# Side-chain substitutions in a minibinder against a Gemmatimonas DUF4440 protein

The target is a DUF4440 domain-containing protein from Gemmatimonas.

Target sequence: MPFRLTRPSCLIALALCFGGLAPRVRAQATPASPSDSAAAAATVERFHQALSAHDSVTAVSLLAYDALILESGVIESRADYVGHHLAADMKAGQGAKRTKTVLRVTVIGEVAYVVTKTATPATNADGSNGSDMAELMLLSKSGTGWTIRAVHWSSRRRRA

Starting binder sequence: QEEEEAKLKAEYQKELFYVIVSALEESGDEEFVEAFIKAFKKDPDNFEEKLKEIAKDDPKRMKYYKIVVKIMEIFEKEYEEKVAA

In silico complex, binder last:
């Protein structure tokens, strides 16, 4: 079982040791990394940022090999998403004025889910033709971080 | 075992192709994208040297060639971890 640990984890652990003298030792035997909740949410945010930056390598790296992307009754593998959908998602994010709200981050053991709502402003004066997108991302803990294993997107147009 | 590994390799090569095309399209160099596609289709195991040759005298192409090499390293590492599991 040769695990490739190529570097002392310092890059990692060391900044965690700590000027303060009052860490909460009882619940934490070692200095805490970011909470799992914060780390899972950060992974979702990195994925969104990768799409906005047209950074396909980062976006794909955050998806598990066997990730599934579900939208409007279509189920795509990671390869399907990369080949047919990712470019459109990167283009849709450019220049758009959108409000993203994280509505929930839940961690259960080594699994997490993150719920996000994205609101796109109305284009009609009566408030119609805006849209809302609901996003569910399921993540699993993988090595030193979190990996997205499933994405579900749904959207609707707002009515006047 | 050997059939399962060959299937896994083919799936990884398919993803590798799409990710590289996506990355190269950011260059705006359609001719370079087509050169990659042609080289990869001819020999998905041995396209890198041909792509390097096409890029060698063009600093912008060389920048994107180095990105391709990085993508290959990422996918190879993931593939090797899956085979070892």
């Amino acid at each position: 079982m040769p695990f490739r640990l190529t570097r002392p984890s310092c890059l990692i652990a060391l900044a965690l040791c700590f000027g303060g003298l009052a860490p909460r030792v009882r619940a934490q035997a070692t200095p805490a990394s970011p909470s799992d909740s914060a780390a899972a949410a950060a992974t979702v945010e990195r994925f969104h940022q990768a799409l906005s930056a047209h950074d396909s390598v980062t976006a794909v790296s955050l998806l598990a090999y066997d990730a599934l992307i579900l939208e409007s009754g279509v189920i795509e593998s990671r390869a399907d998403y990369v080949g047919h959908h990712l470019a459109a998602d990167m283009k849709a994010g450019q220049g758009a004025k959108r409000t993203k709200t994280v509505l929930r981050v839940t961690v259960i053991g080594e699994v997490a889910y993150v719920v996000t709502k994205t609101a796109t402003p109305a284009t009609n004066a009566d408030g119609s033709n805006g849209s809302d997108m609901a996003e569910l991302m399921l993540l699993s803990k993988s090595g030193t971080g979190w990996t997205i294993r499933a994405v579900h997107w749904s959207s609707r147009r707002r009515r006047a | 075992q050997e059939e399962e590994e060959a299937k896994l390799k083919a799936e990884y090569q398919k993803e590798l192709f799409y990710v590289i095309v996506s990355a190269l399209e950011e260059s705006g160099d359609e001719e370079f994208v087509e050169a990659f596609i042609k080289a990869f289709k001819k020999d998905p195991d041995n396209f890198e040297e041909k792509l390097k040759e096409i890029a060698k005298d063009d600093p912008k192409r060389m920048k994107y060639y180095k990105i391709v090499v990085k993508i290959m390293e990422i996918f190879e590492k993931e593939y090797e971890e899956k085979v070892a599991a």

All structures and binding effects described here come from computational prediction, not from laboratory measurement.

## Contacts around target Y65 and R78

The first candidate is E11->Q + Y18->E. In the starting binder, which serves as the template until a candidate improves on it, E11 hydrogen-bonds to target Y65 and Y18 lies against target G83. Applied to the template, the pair is predicted to disfavor binding. The model finds no reliable placement for the variant. Glycine leaves room for a ring to lie close to the backbone, and glutamate may be a poor replacement there, although the two effects cannot be separated.

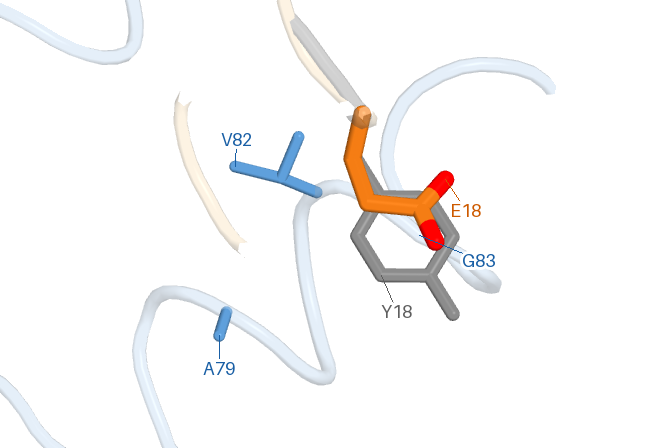
Y18->E is overlaid on the template pose near target A79, V82 and G83, with the old side chain gray, the new one orange and target residues blue. Dashes in these pictures mark polar contacts in a single prediction; the discussion ignores those that don't recur across predictions.

E78->N + K82->L alters helix 4, where binder E78 forms a salt bridge with target R78 and binder K82 rests on target Y65. The change hurts predicted binding, and the docking becomes uncertain. Asparagine is shorter than glutamate and uncharged, so loss of the salt bridge is a plausible cause.

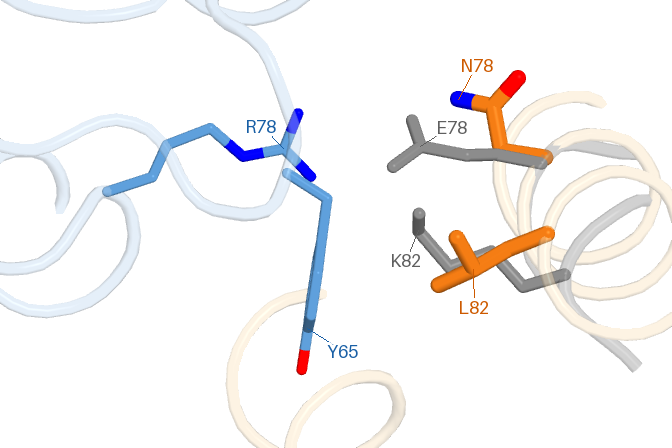
E78->N + K82->L is overlaid on the template pose beside target Y65 and R78.

Consider L8->Y + E11->Y, at two helix 1 residues that meet target Y65 through packing and a hydrogen bond, respectively. Relative to the template, predicted affinity is lowered. No dependable complex emerges, perhaps because two added rings crowd the target tyrosine.

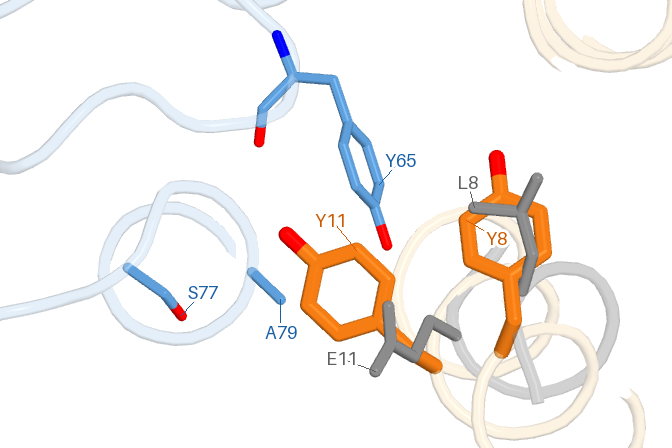
L8->Y + E11->Y is overlaid on the template pose near target Y65, S77 and A79.

E15->M + E78->W replaces both glutamates that pair with target R78, one of which, E15, also touches target A79. The prediction is a worse binder, with no well-defined position on the target. Neither nonpolar replacement can balance the arginine's charge, which probably contributes.

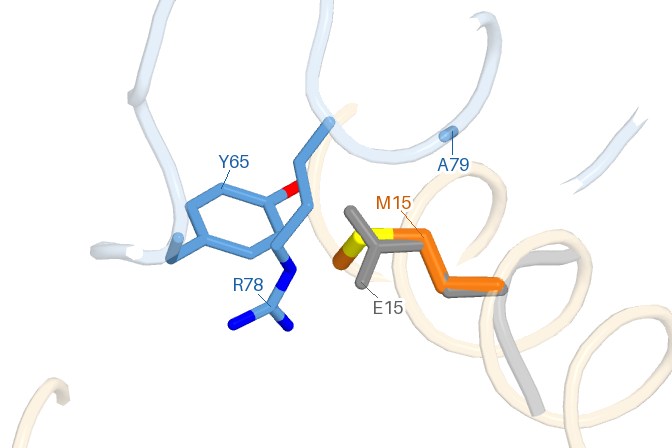
E15->M is overlaid on the template pose among target Y65, R78 and A79.

E11->K + E15->D changes the binder's hydrogen-bond partner for target Y65 and one of its salt-bridge partners for target R78. The modelled interaction suffers, and the arrangement of the complex is unresolved. Aspartate keeps the charge but is one carbon shorter and may not reach the arginine. The charge reversal at binder position 11 could also be responsible.

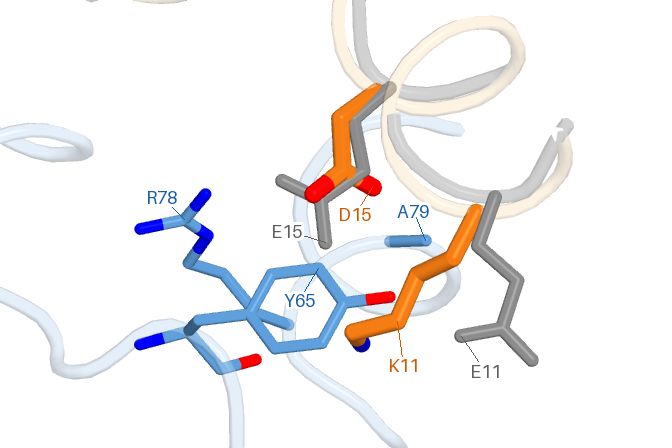
E11->K + E15->D is overlaid on the template pose with target Y65, R78 and A79.

## The interface margin and core

I67->E affects a helix 4 residue with no persistent target contact. This form of the binder is predicted to grip the target more tightly, and it becomes the template. E67 has no persistent contact either, but binder K14 gains a salt bridge with target D80. Any benefit appears indirect, and the local contacts do not explain it.

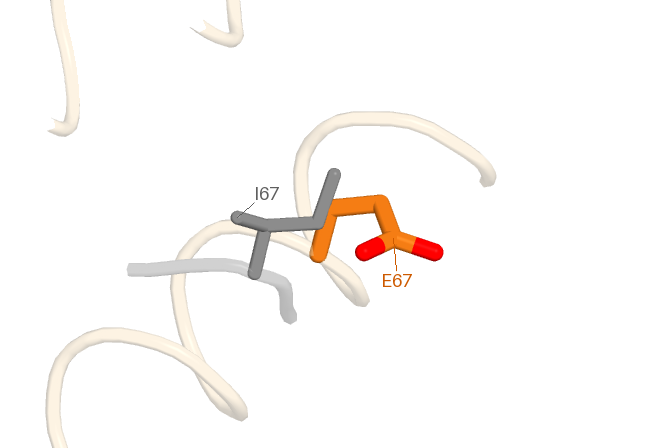
I67->E is shown with no target residue close enough to draw.

E11->R + E78->K reverses two binder charges. In the new template, E11 leans on target Y65 and E78 still pairs with target R78. The substitutions strongly disfavor predicted binding, leaving no credible bound arrangement. A lysine facing the target arginine would turn attraction into repulsion, a likely part of the loss.

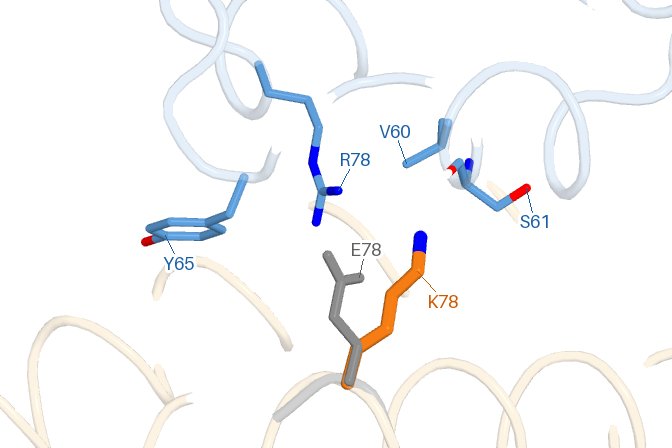
E78->K is overlaid on the template pose near target V60, S61, Y65 and R78.

The next candidate is E15->Y + V19->I. Binder E15 forms its salt bridge with target R78 and both touches target A79 and hydrogen-bonds to its backbone, while binder V19 contacts target V57. The change hurts predicted binding severely, and the variant cannot be placed with confidence. Both side chains grow, and the tyrosine in particular may not fit where glutamate makes close polar contacts.

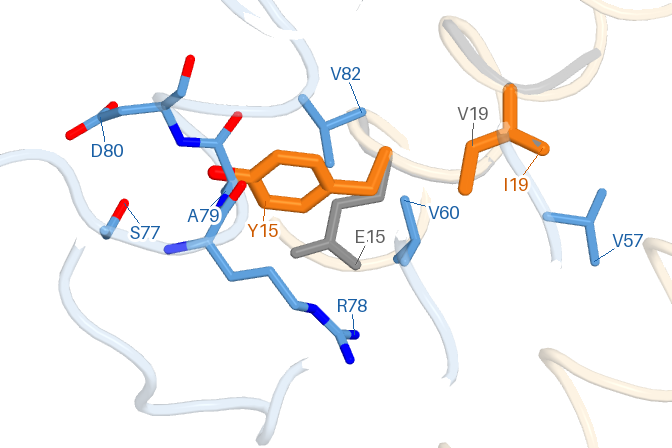
E15->Y + V19->I is overlaid on the template pose near target V57, V60, R78, A79 and V82.

Consider A6->K + A23->I, at two helix 1 alanines that lack stable target contacts. Computed affinity is raised substantially, and both substitutions enter the template. K6 still makes no lasting contact, whereas I23 packs against target V57. The binder repositions, with V19 moving from target V57 to V82, I71 meeting target V60, and E67 approaching the like-charged target D55. The bonds from binder K14 to target D80 and from binder E15 to the target A79 backbone disappear. Added hydrophobic burial by I23 is the likeliest explanation, though neither substitution is tested alone.

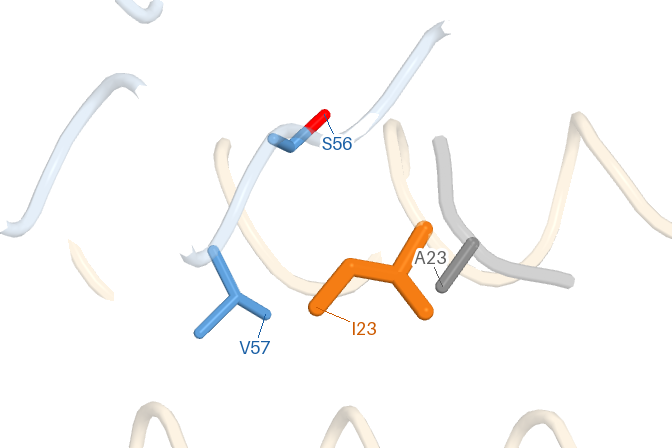
A23->I is shown beside target S56 and V57.

## The partners of target R78 and Y65

E15->I + E78->F removes both salt bridges to target R78 and alters the side chain next to target A79. The model gives a far worse binder with no trustworthy pose. Hydrophobic groups probably leave the arginine covered without a polar partner.

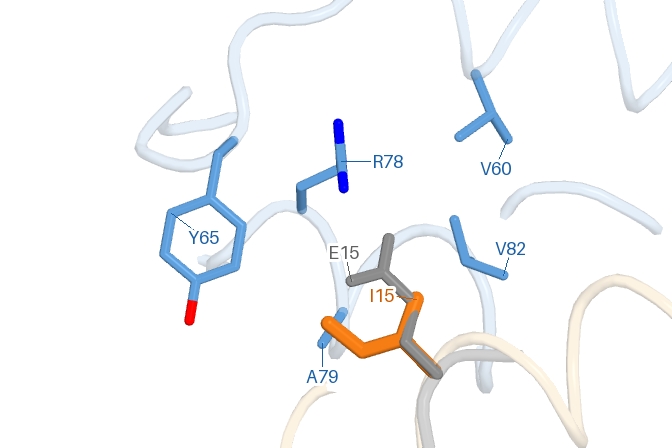
E15->I is overlaid on the template pose among target V60, Y65, R78, A79 and V82.

E15->I + E78->D changes the same two salt-bridging residues while retaining an acid at binder position 78. The predicted interaction suffers greatly, and the docking is again unresolved. A shortened acid does not rescue the isoleucine variant, suggesting that position 15 needs a polar tip, that position 78 needs glutamate's length, or both.

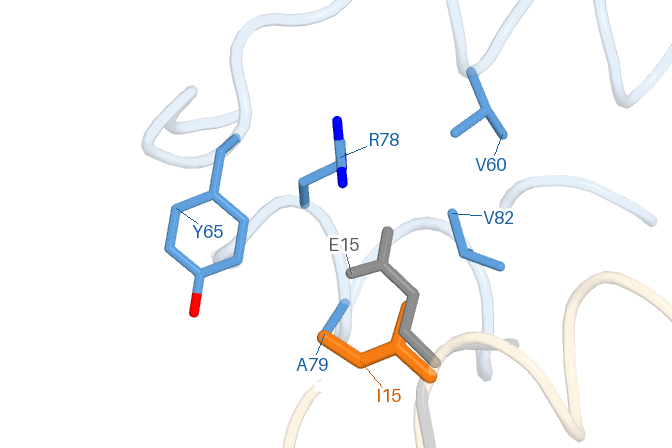
E15->I, from the candidate containing E78->D, is overlaid on the template pose near target R78, A79 and V82.

E15->N changes only the helix 1 residue that pairs with target R78 and touches target A79. This form is expected to grip the target much less tightly, and it has no reliable bound position. The single substitution shows that the site is sensitive in its own right. Asparagine gives up both charge and reach, and this comparison cannot say which matters more.

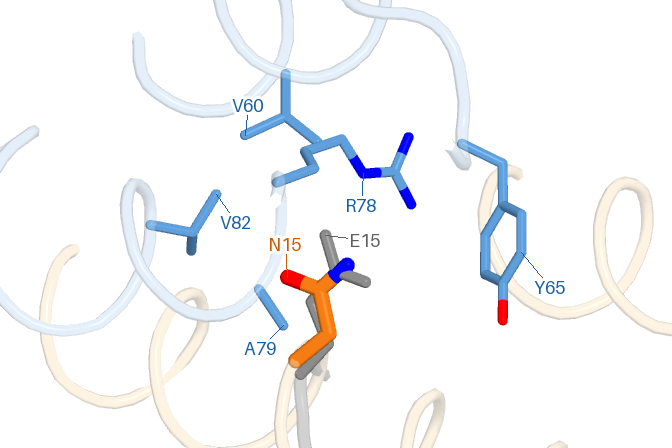
E15->N is shown with target V60, Y65, R78, A79 and V82.

L8->F + Y12->F replaces two binder residues that lie against target Y65. Applied to the template, it disfavors predicted binding. Neither phenylalanine keeps a steady contact, and binder E11 loses its hydrogen bond to Y65. The pose shifts, bringing binder V19 onto target V60 and binder I71 onto target V57, but these gains apparently do not compensate. The Y65 site seems to need a particular shape, beyond hydrophobicity alone.

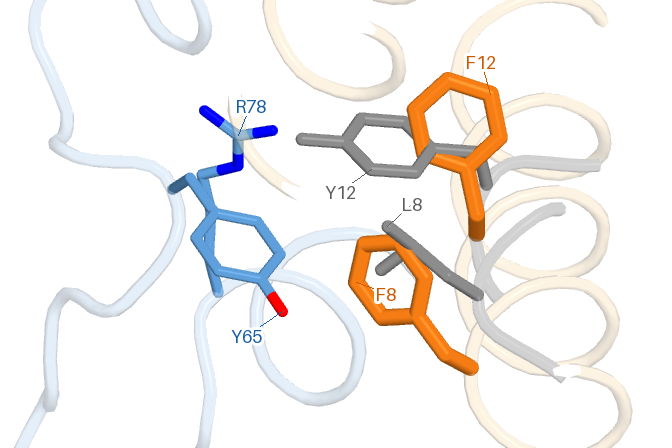
L8->F + Y12->F is shown near target Y65 and R78.

E15->Q + E48->D alters the glutamate that contacts target R78 and A79, along with a helix 3 residue that has no regular target partner. The change helps predicted binding and is carried into the template. Q15 hydrogen-bonds to R78 and stays against A79, while D48 touches target P2. In the shifted pose, binder L16 meets target F3 and binder I71 moves from target V60 to V57. Credit cannot be divided between the substitutions, but a negative charge at position 15 appears dispensable. Together with the asparagine result, this suggests that length and a polar tip are what count.

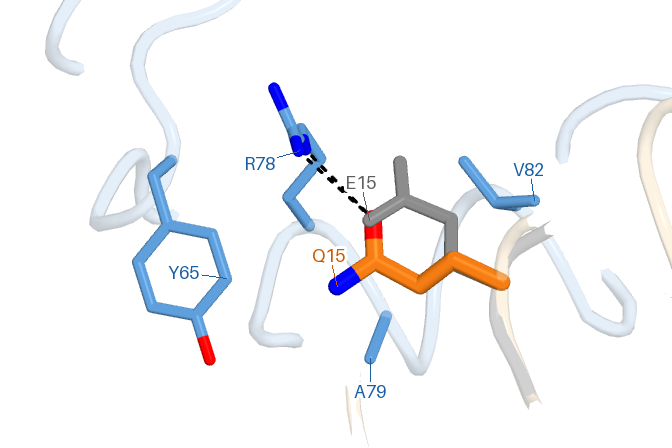
E15->Q is shown near target Y65, R78, A79 and V82, with the earlier binder overlaid on the new pose.

## The target H54 loop and N-terminal segment

Consider E26->M + I71->L. Binder E26 rests against target H54 and hydrogen-bonds to it, and binder I71 contacts target V57. Predicted affinity is lowered sharply, and no convincing complex forms in the model. Methionine cannot reproduce the carboxylate's hydrogen bond, and leucine's different branching may also disturb the packing.

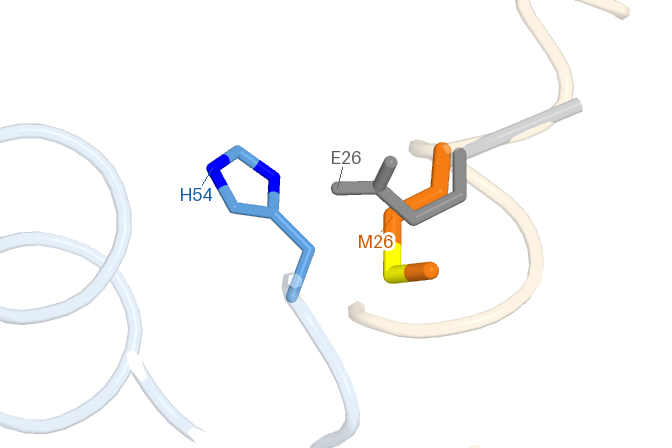
E26->M is overlaid on the template pose beside target H54.

S22->A + E26->M combines the same replacement of the H54 partner with a change to a serine that only grazes target S56 and M90. The result is predicted to be a much worse binder. A22 still brushes S56, binder V19 gains contact with target V60, and M26 lies against H54 without a hydrogen bond. Both candidates containing M26 fare poorly, which implicates that bond, although each includes a second substitution.

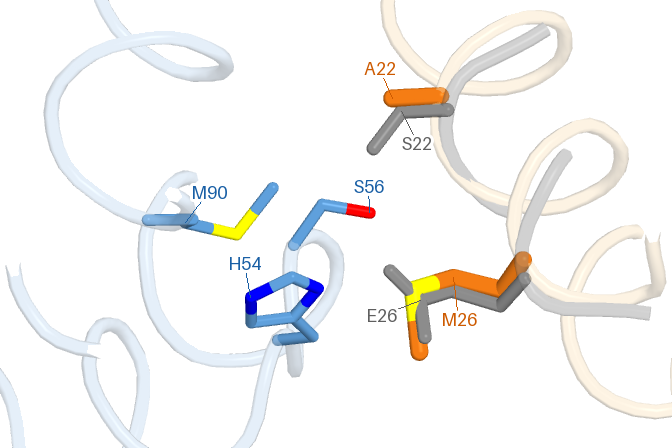
S22->A + E26->M is shown with target H54, S56 and M90.

M72->I changes a helix 4 residue in marginal contact with target P2, F3 and R4. The modelled interaction is essentially unaffected, and the template is retained. I72 has no consistent contact, and as the pose shifts, target F3 exchanges binder L16 for binder E76 and Y79. The target's N-terminal segment seems able to settle in more than one way with little consequence.

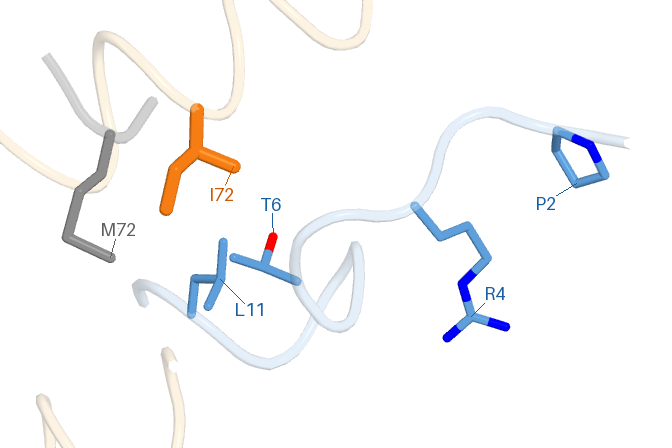
M72->I is shown near target P2, R4, T6 and L11.

## The resulting interface

The best design carries A6->K + E15->Q + A23->I + E48->D + I67->E. It is predicted to bind far better than the starting binder, and its interface is modelled with confidence.

Final binder sequence: QEEEEKKLKAEYQKQLFYVIVSILEESGDEEFVEAFIKAFKKDPDNFDEKLKEIAKDDPKRMKYYKEVVKIMEIFEKEYEEKVAA

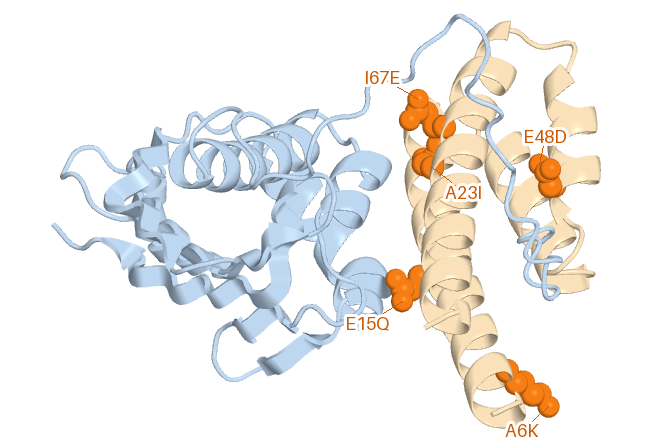
The whole complex is shown with the target pale blue, the binder pale orange and the side chains that differ from the start as orange spheres.

The predictions favor long polar partners for target R78: glutamine or glutamate at binder position 15, and glutamate at position 78. They also favor keeping binder L8, E11, Y12 and K82 around target Y65, and a hydrogen-bonding glutamate at position 26 for target H54. Hydrophobic packing appears best supplied by binder I23 and I71 against target V57, with the Y18 ring over target V82 and G83. Most of these preferences are inferred from paired substitutions.

The predictions argue against shortening the partners of target R78, replacing them with hydrophobic groups, or facing that arginine with a positive charge. Extra rings beside target Y65 and methionine opposite target H54 are also disfavored. Binder position 72, near the target's N-terminal segment, appears more forgiving, at least toward isoleucine.